This site on a DUF7674 domain-containing protein from Sphingobacterium poses a problem of mixed chemistry. Its largely helical surface sets isoleucines and aromatic rings among charged and small polar side chains, so a binder has to cover the greasy parts without stranding polar groups away from water. The binder here is a nanobody. Every structure and binding effect described is a computational prediction, not a measurement.

Target sequence: MEKITSQEMANYVGRHIRKLSPQLKRFKSEENVAAVMQVIVSYMRELCQKKNFRYVQRILSCVGILYQKGDQHIRQHVEYLFMHCLTRMDHLCSSKQWSRIISQLPQGLKEVYIIQHIK

Starting nanobody: QVQLQESGGGLVQPGGSLRLSCAASGFGSSDYALSWVRQAPGEGREWVSSIFISDDSIYYADSVKGRFTIARDNVKNTLYLLMDSLKSDDTAVYYCARINLDPSSGRTSWGQGTQVTVSS

A model of the two together, with the target as the first chain:
């Protein structure tokens, strides 16, 4: 199984979410998982505010693969940073839009969401 | 107001089977996931299985895959958990839960739980 390392993360994200590629150039040769994740979170918040939900799904798919194939450092940041921030974006959406976003999460992220809401 | 009531728990031998039921009533305009969650003595809550109401997609924890089956009956408003090949590690109080996908509608409603005990 191919793994995505913390050092490769910025390049991987820039290839799969092309609009972020310019912002991620400064992290290309460095291990900056938290900074890369914050760029992803900020873009997703912007898309929600602009109601551009087509691109939200692309971001969720990319983060889902990062969670599935990422090293432990990436996985921890998906759980503790990305999913935590995602939960706090609900006020940017209608109840129906939010439910659709959560119901369309990749399986790994959907399980993280459920677990965070049963504690 | 959402109300959830579990039943069907009991004492069973290893390798045995049980069917849990959860009668649900209340208001259902928002989207949600119906779930089974269990808690063994002295441990935290452990997610078991969920159905997402919008598309009927079903998910299981790795610890129960292939042994447990979740289902619902929309006419009776009942959630089921069919448990096969039970092990002592499955001993717990089993809760039915409704997880609202929109946090502003209240996050999670819980039943009172039903005891499942697996011992020889």
């Amino acid at each position: 199984m191919e793994k995505i390392t913390s050092q490769e993360m910025a390049n991987y994200v820039g290839r799969h979410i092309r609009k972020l590629s310019p912002q991620l150039k400064r992290f290309k040769s460095e291990e900056n998982v938290a900074a890369v994740m914050q760029v992803i979170v900020s873009y997703m918040r912007e898309l929600c505010q602009k109601k551009n939900f087509r691109y939200v799904q692309r971001i969720l798919s990319c983060v889902g693969i990062l969670y599935q194939k990422g090293d432990q450092h990436i996985r921890q940041h998906v759980e503790y940073l990305f999913m935590h921030c995602l939960t706090r974006m609900d006020h940017l959406c209608s109840s129906k839009q939010w439910s659709r976003i959560i119901s369309q999460l990749p399986q790994g992220l959907k399980e993280v969401y459920i677990i965070q809401h049963i504690k | 107001q959402v109300q959830l009531q579990e039943s069907g728990g009991g004492l069973v031998q290893p390798g045995g089977s049980l069917r849990l039921s959860c009668a649900a009533s209340g208001f259902g305009s928002s989207d949600y996931a119906l779930s089974w969650v269990r808690q063994a003595p002295g441990e935290g809550r452990e997610w078991v299985s969920s159905i997402f109401i919008s598309d009927d997609s079903i998910y299981y924890a790795d610890s129960v895959k292939g042994r447990f089956t979740i289902a619902r009956d929309n006419v009776k408003n009942t959630l089921y958990l069919l448990m096969d090949s039970l092990k002592s590690d499955d001993t717990a109080v089993y809760y039915c839960a409704r997880i609202n996908l929109d946090p502003s509608s209240g996050r999670t409603s819980w039943g009172q739980g039903t005891q499942v005990t697996v011992s020889s």

At the start, CDR2 residues Phe52 and Tyr59 meet target Lys110, while CDR3 reaches target Asp90, Trp98, Ile102 and His117. Framework residues cover target Ile114 and Ile118. Throughout, residues belong to the binder unless marked as the target's.

## Trial 1: position 52

Tyrosine in place of Phe52 is predicted to impair binding. The phenylalanine lies against target Lys110 and Ile114, and the variant cannot be placed reliably. The added hydroxyl may be poorly accommodated beside these largely hydrocarbon side chains.

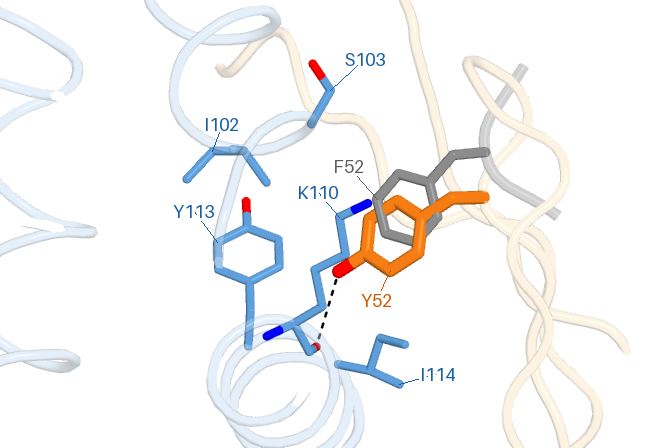
Tyrosine (orange) in place of Phe52 (gray), with target residues including Lys110 and Ile114 in blue. Here and below, any dashes link polar atoms that lie close in one sampled model; the discussion ignores those that don't recur across predictions.

## Trial 2: positions 52, 59, 101 and 103

Tyrosine in place of both Phe52 and Pro103, aspartate in place of Tyr59 and valine in place of Leu101 give a far poorer predicted binder. All four original residues touch the target: Tyr59, for example, hydrogen-bonds to target Lys110, and Pro103 rests on target Asp90 and Trp98. Without a dependable pose, the loss cannot be apportioned.

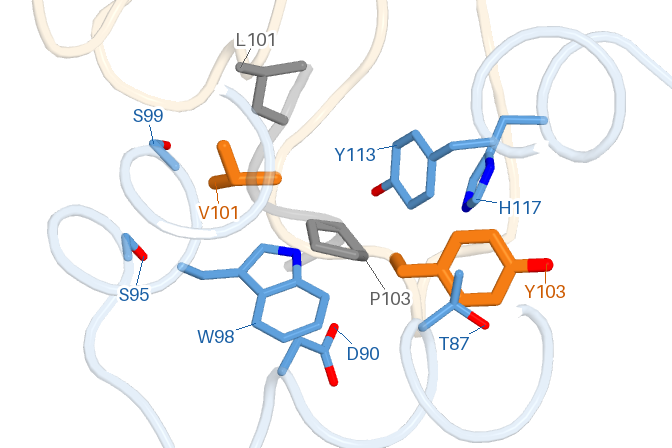
Valine in place of Leu101 and tyrosine in place of Pro103, with target Asp90, Trp98 and Ser99.

## Trial 3: position 107

With tyrosine in place of Arg107, predicted affinity is lower. The arginine has no lasting partner on the target and the variant's placement is uncertain, so the contacts do not explain this.

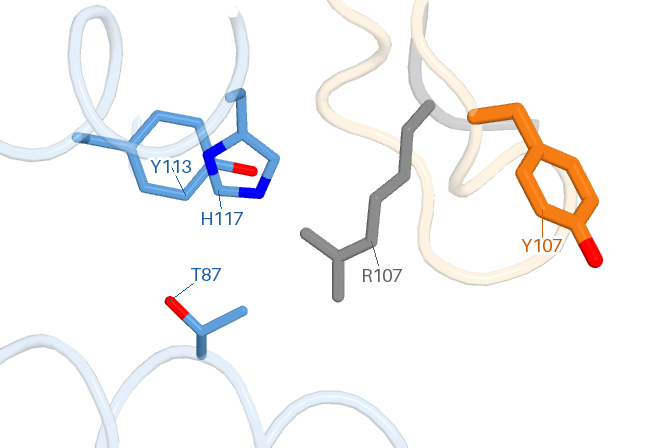
Tyrosine in place of Arg107, with target Thr87, Tyr113 and His117.

## Trial 4: positions 31 and 104

Tyrosine in place of Asp31 and asparagine in place of Ser104 leave predicted binding about the same. The old residues only graze target Ser99 and Asp90, respectively. Tyr31 now lies against target Lys96 and Ser99, and Asn104 hydrogen-bonds to target Ser95. These contacts bring no clear net benefit, and neither substitution is kept.

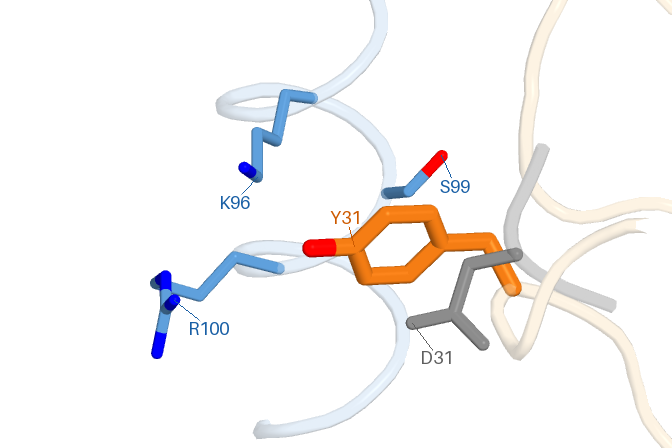
Tyrosine in place of Asp31, with target Lys96, Ser99 and Arg100.

## Trial 5: positions 31, 99, 101 and 102

Asparagine in place of Asp31, threonine in place of Ile99, valine in place of Leu101 and glutamine in place of Asp102 come out behind in the prediction. Glutamine removes a negative charge near target Asp90, but Ile99 and Leu101, which cover target residues including Ile114 and Ile102, both shrink. Lost hydrophobic contact may outweigh any relief of repulsion, though no reliable pose confirms it.

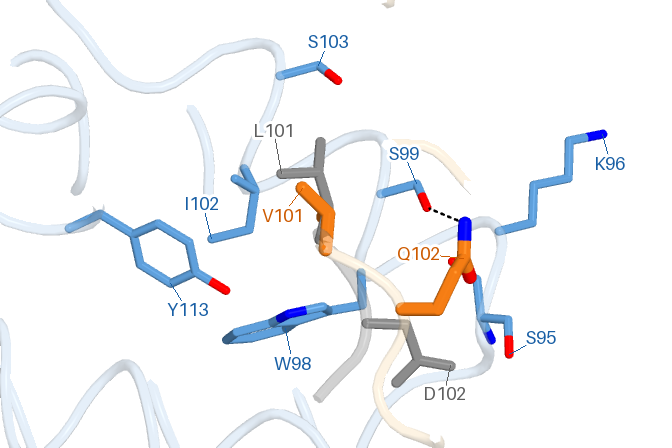
Valine in place of Leu101 and glutamine in place of Asp102, with target Ser95, Ser99 and Ile102.

## Trial 6: position 108

With proline in place of Thr108, the modelled interface improves, and this becomes the running best. Threonine's hydrogen bond to the backbone of target His117 gives way to a glancing contact. Elsewhere, Pro103 gains target His117 and Ser104 forms backbone and side-chain hydrogen bonds with target Asp90, while Trp47 loses target Ile114. Proline restricts the backbone, so the benefit plausibly comes from reshaping CDR3.

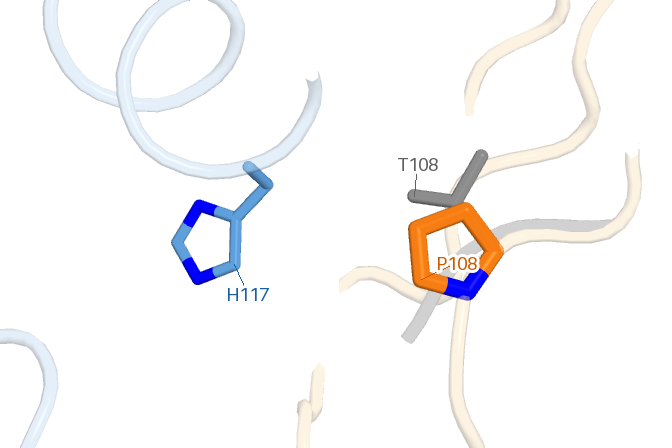
Proline in place of Thr108, with target His117.

## Trial 7: positions 31, 50, 55 and 103

Serine in place of Asp31, leucine in place of Ser50, tyrosine in place of Asp55 and asparagine in place of Pro103 lower predicted affinity sharply. In the running best, Pro103 sits against target Asp90 and His117, while Ser50 and Asp55 only brush the target. Losing the proline or crowding CDR2 could be responsible, but the variant has no trustworthy pose.

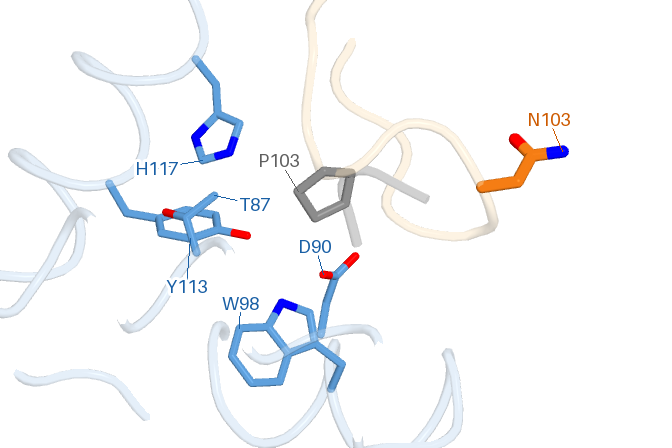
Asparagine in place of Pro103, overlaid on the earlier design's pose, with target Asp90, Trp98 and His117.

## Trial 8: positions 33, 52, 103 and 104

Leucine in place of Ala33, tyrosine in place of both Phe52 and Ser104, and asparagine in place of Pro103 fall far behind in the prediction. The set repeats the unfavorable Tyr52, removes the proline again and takes away the serine hydroxyl bonded to target Asp90. Any of these might contribute, and the new contacts are unresolved.

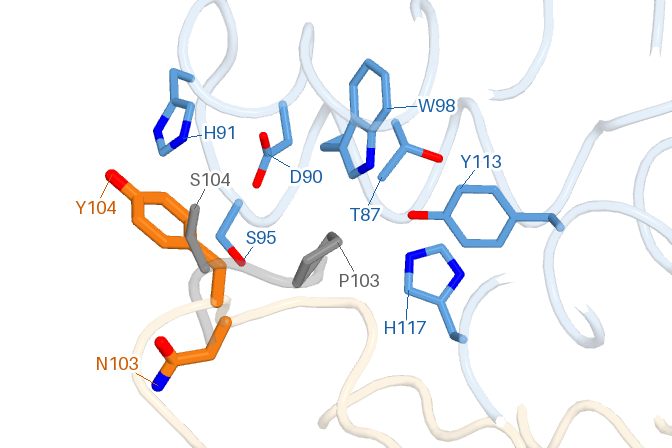
Tyrosine in place of Ser104 and asparagine in place of Pro103, overlaid on the earlier design's pose, with target Asp90 and Trp98.

## Trial 9: position 52

Tryptophan in place of Phe52 makes a poorer predicted binder. The larger ring keeps target Lys110 and Ile114 and also reaches target Ile102 and Ser103. The contacts do not account for the decline: touching more of the target need not mean fitting it better.

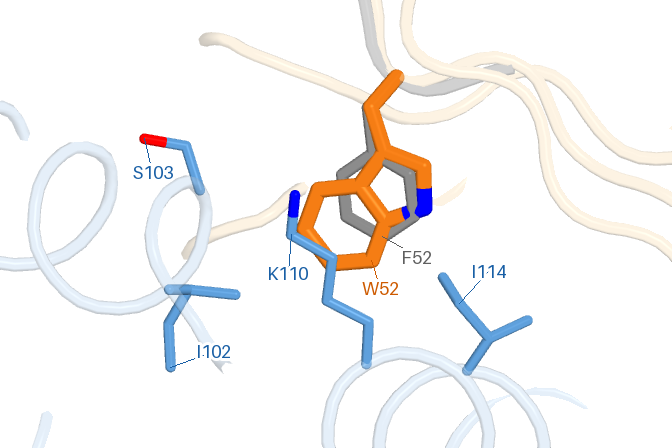
Tryptophan in place of Phe52, with target Ile102, Ser103, Lys110 and Ile114.

## Trial 10: positions 30 and 52

Aspartate in place of Ser30, together with tryptophan in place of Phe52, is predicted to impair binding. Position 30 has no stable target contact in either form, and Trp52 again extends to target Ile102. The outcome resembles that of tryptophan alone.

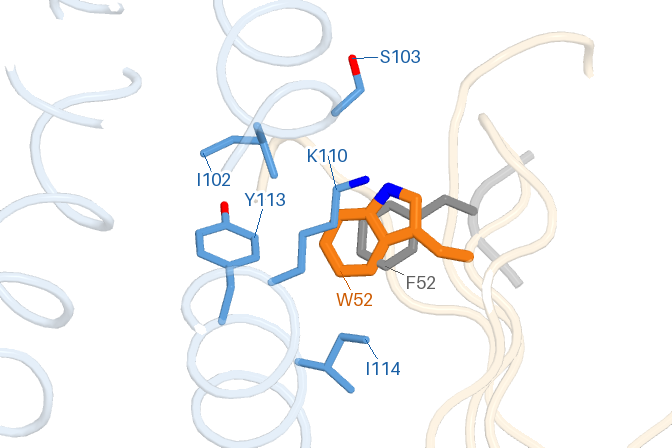
Tryptophan in place of Phe52, with target Ile102, Lys110, Tyr113 and Ile114.

## Trial 11: positions 52, 59, 103 and 108

Leucine in place of Phe52, glycine in place of Tyr59, histidine in place of Pro103 and threonine in place of Pro108 give much lower predicted affinity. The set strips both aromatic rings from target Lys110 and both prolines from CDR3, reversing trial 6. No pose is dependable, but packing and loop shape probably both suffer.

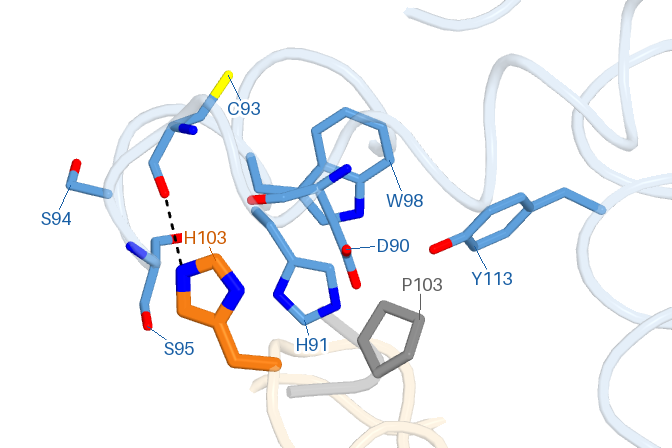
Histidine in place of Pro103, with target Asp90, Ser95 and Trp98.

## Trial 12: positions 28, 33, 52 and 105

Threonine in place of Gly28, valine in place of Ala33, tryptophan in place of Phe52 and leucine in place of Ser105 come out ahead in the prediction. All four enter the running best.

Val33 presses on target Ile114, which alanine hardly reached, and Trp52 adds target Ile102 and Ser103. Thr28 finds no steady partner. Leu105 gives up a hydrogen bond to target Ser95, and Ser104 loses its side-chain bond to target Asp90. Since tryptophan alone was unfavorable, its companions seem to accommodate or outweigh it. Val33, which shares target Ile114 with it, is a plausible contributor but is never tested alone.

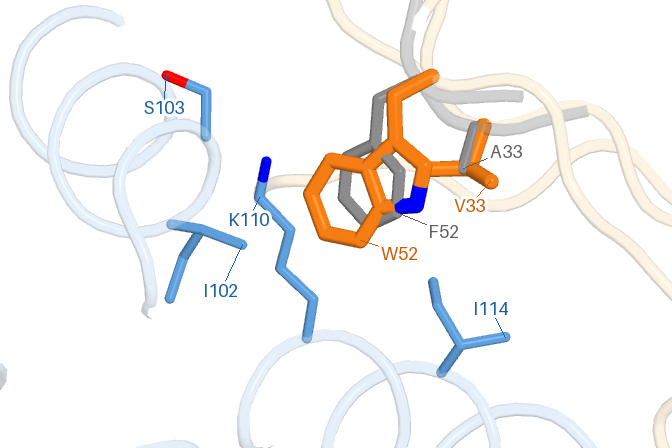
Tryptophan in place of Phe52 and valine in place of Ala33, with target Ile102, Lys110 and Ile114.

## Trial 13: position 57

With aspartate in place of Ser57, the modelled interface deteriorates. This happens although a faint contact with target Lys110 becomes a salt bridge. The bridge may not repay the cost of pulling water from the charges, or of adding an acid close in sequence to Asp55.

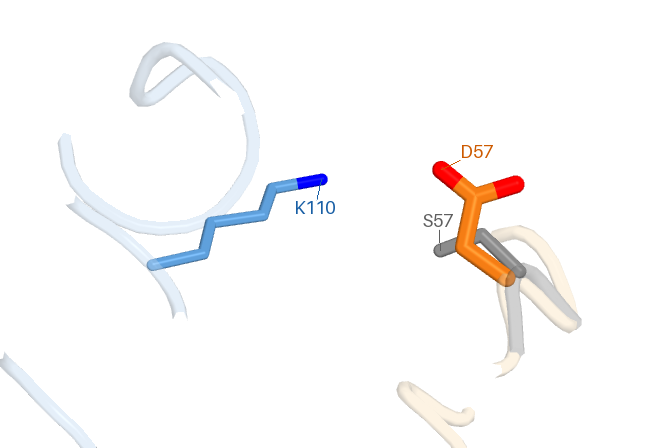
Aspartate in place of Ser57, with target Lys110.

## Trial 14: positions 58 and 99

Threonine in place of Ile58 and leucine in place of Ile99 yield a better predicted binder, and both are carried forward. Position 58 has no steady contact before or after, whereas position 99 shifts from target Ile114 to the rings of target Tyr113 and His117. Trp47 regains target Ile114, Ser35 meets target Ile118, and Asp31 hydrogen-bonds to target Ser103. In exchange, Val37 and Arg45 release target Ile118, and Trp52 leaves target Ser103. Leucine's different branching may let the nanobody reseat, though Thr58 could also play a part.

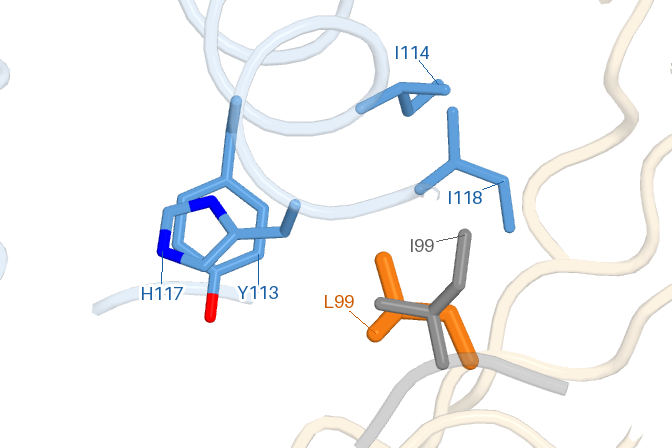
Leucine in place of Ile99, with target Tyr113, Ile114, His117 and Ile118.

## Trial 15: positions 31 and 50

Arginine in place of Asp31 and asparagine in place of Ser50 are predicted to impair binding severely. Arg31 lies on target Ser99, without aspartate's hydrogen bond to target Ser103. Asn50 only skims target Ile114, against which serine had settled. Trp52 recovers target Ser103, but Trp47 loses target Ile114 and Ile118. Either the charge reversal or a larger polar group beside the hydrophobic patch could be the cause.

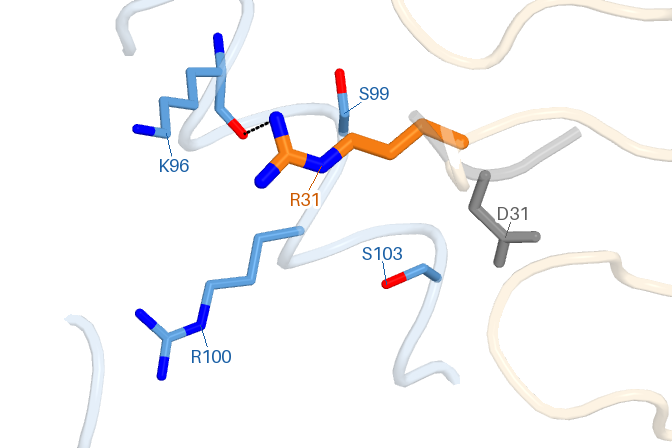
Arginine in place of Asp31, with target Lys96, Ser99, Arg100 and Ser103.

## Trial 16: positions 31, 57, 99 and 104

Asparagine in place of Asp31, glycine in place of Ser57, proline in place of Leu99 and arginine in place of Ser104 make a much poorer predicted binder. Proline is unlikely to match leucine's reach to target Tyr113 and His117 and may distort CDR3. With four changes and no reliable pose, that remains a guess.

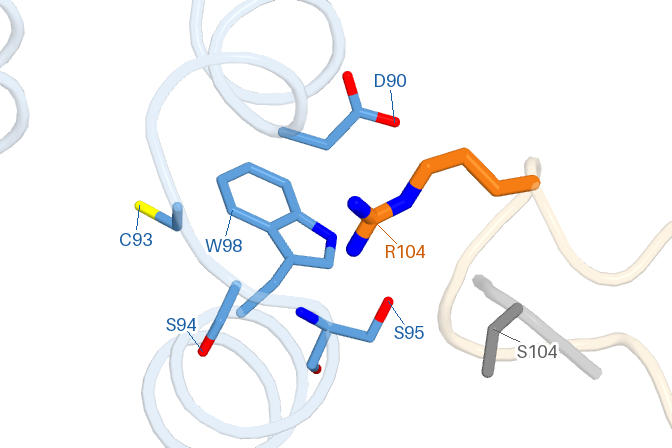
Arginine in place of Ser104, overlaid on the earlier design's pose, with target Asp90, Ser95 and Trp98.

## Trial 17: positions 101 and 108

With isoleucine in place of Leu101 and valine in place of Pro108, predicted affinity is higher, and both are kept. Ile101 retains target Ser99 and Ile102 but drops target Ser103. Val108, like the proline, only brushes target His117 and Ile118. The contacts offer no clear explanation, though these beta-branched residues may favor a suitable loop shape.

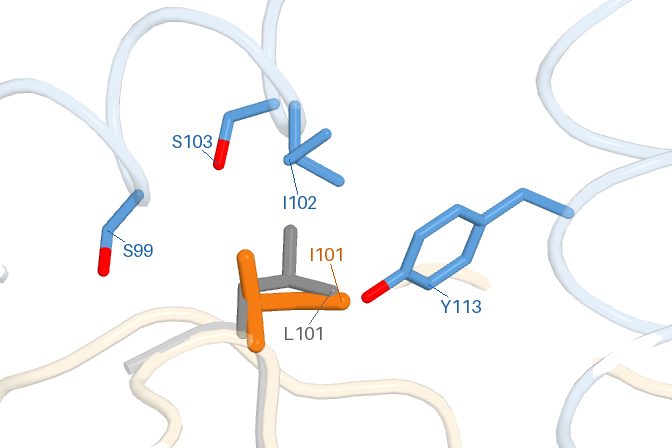
Isoleucine in place of Leu101, with target Ser99, Ile102, Ser103 and Tyr113.

## The resulting design

The design from trial 17 is the overall best, a far better predicted binder than the start, with a confidently modelled interface. It carries Thr28, Val33, Trp52, Thr58, Leu99, Ile101, Leu105 and Val108.

Final sequence: QVQLQESGGGLVQPGGSLRLSCAASGFTSSDYVLSWVRQAPGEGREWVSSIWISDDSTYYADSVKGRFTIARDNVKNTLYLLMDSLKSDDTAVYYCARLNIDPSLGRVSWGQGTQVTVSS

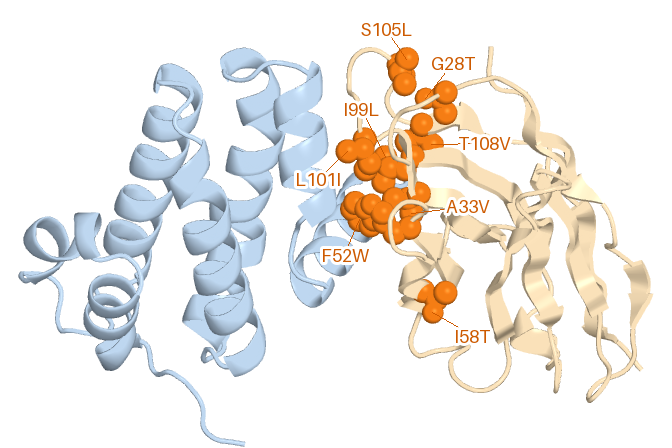
The final complex, with the target pale blue, the binder pale orange and side chains that differ from the start as orange spheres.

## What this target wants

The predictions favor closely fitted, mostly hydrophobic cover for the target's isoleucines. Val33, Trp47, Ser50, Trp52 and Tyr59 surround target Ile114, while Ser35, Trp47 and Trp110 cover target Ile118. In CDR3 they favor aliphatic side chains, with Leu99 on target Tyr113 and His117, Ile101 on target Ile102, and Pro103 on target Trp98. Position 108 seems to act through loop shape, with proline preferred to threonine, and valine favored in combination with Ile101. Polar contacts complete the interface: Asp31 bonds to target Ser103, Tyr59 bonds to target Gln107, and Asp55 pairs with target Lys110.

The predictions disfavor tyrosine at 52 or 107 and aspartate at 57, and they support Trp52 only alongside its companions from trial 12. Every set that replaces Pro103, enlarges Ser50 or shortens position 99 or 101 also falls behind, although none of those changes is isolated. An extra contact, even a salt bridge, is not enough by itself to raise predicted affinity here.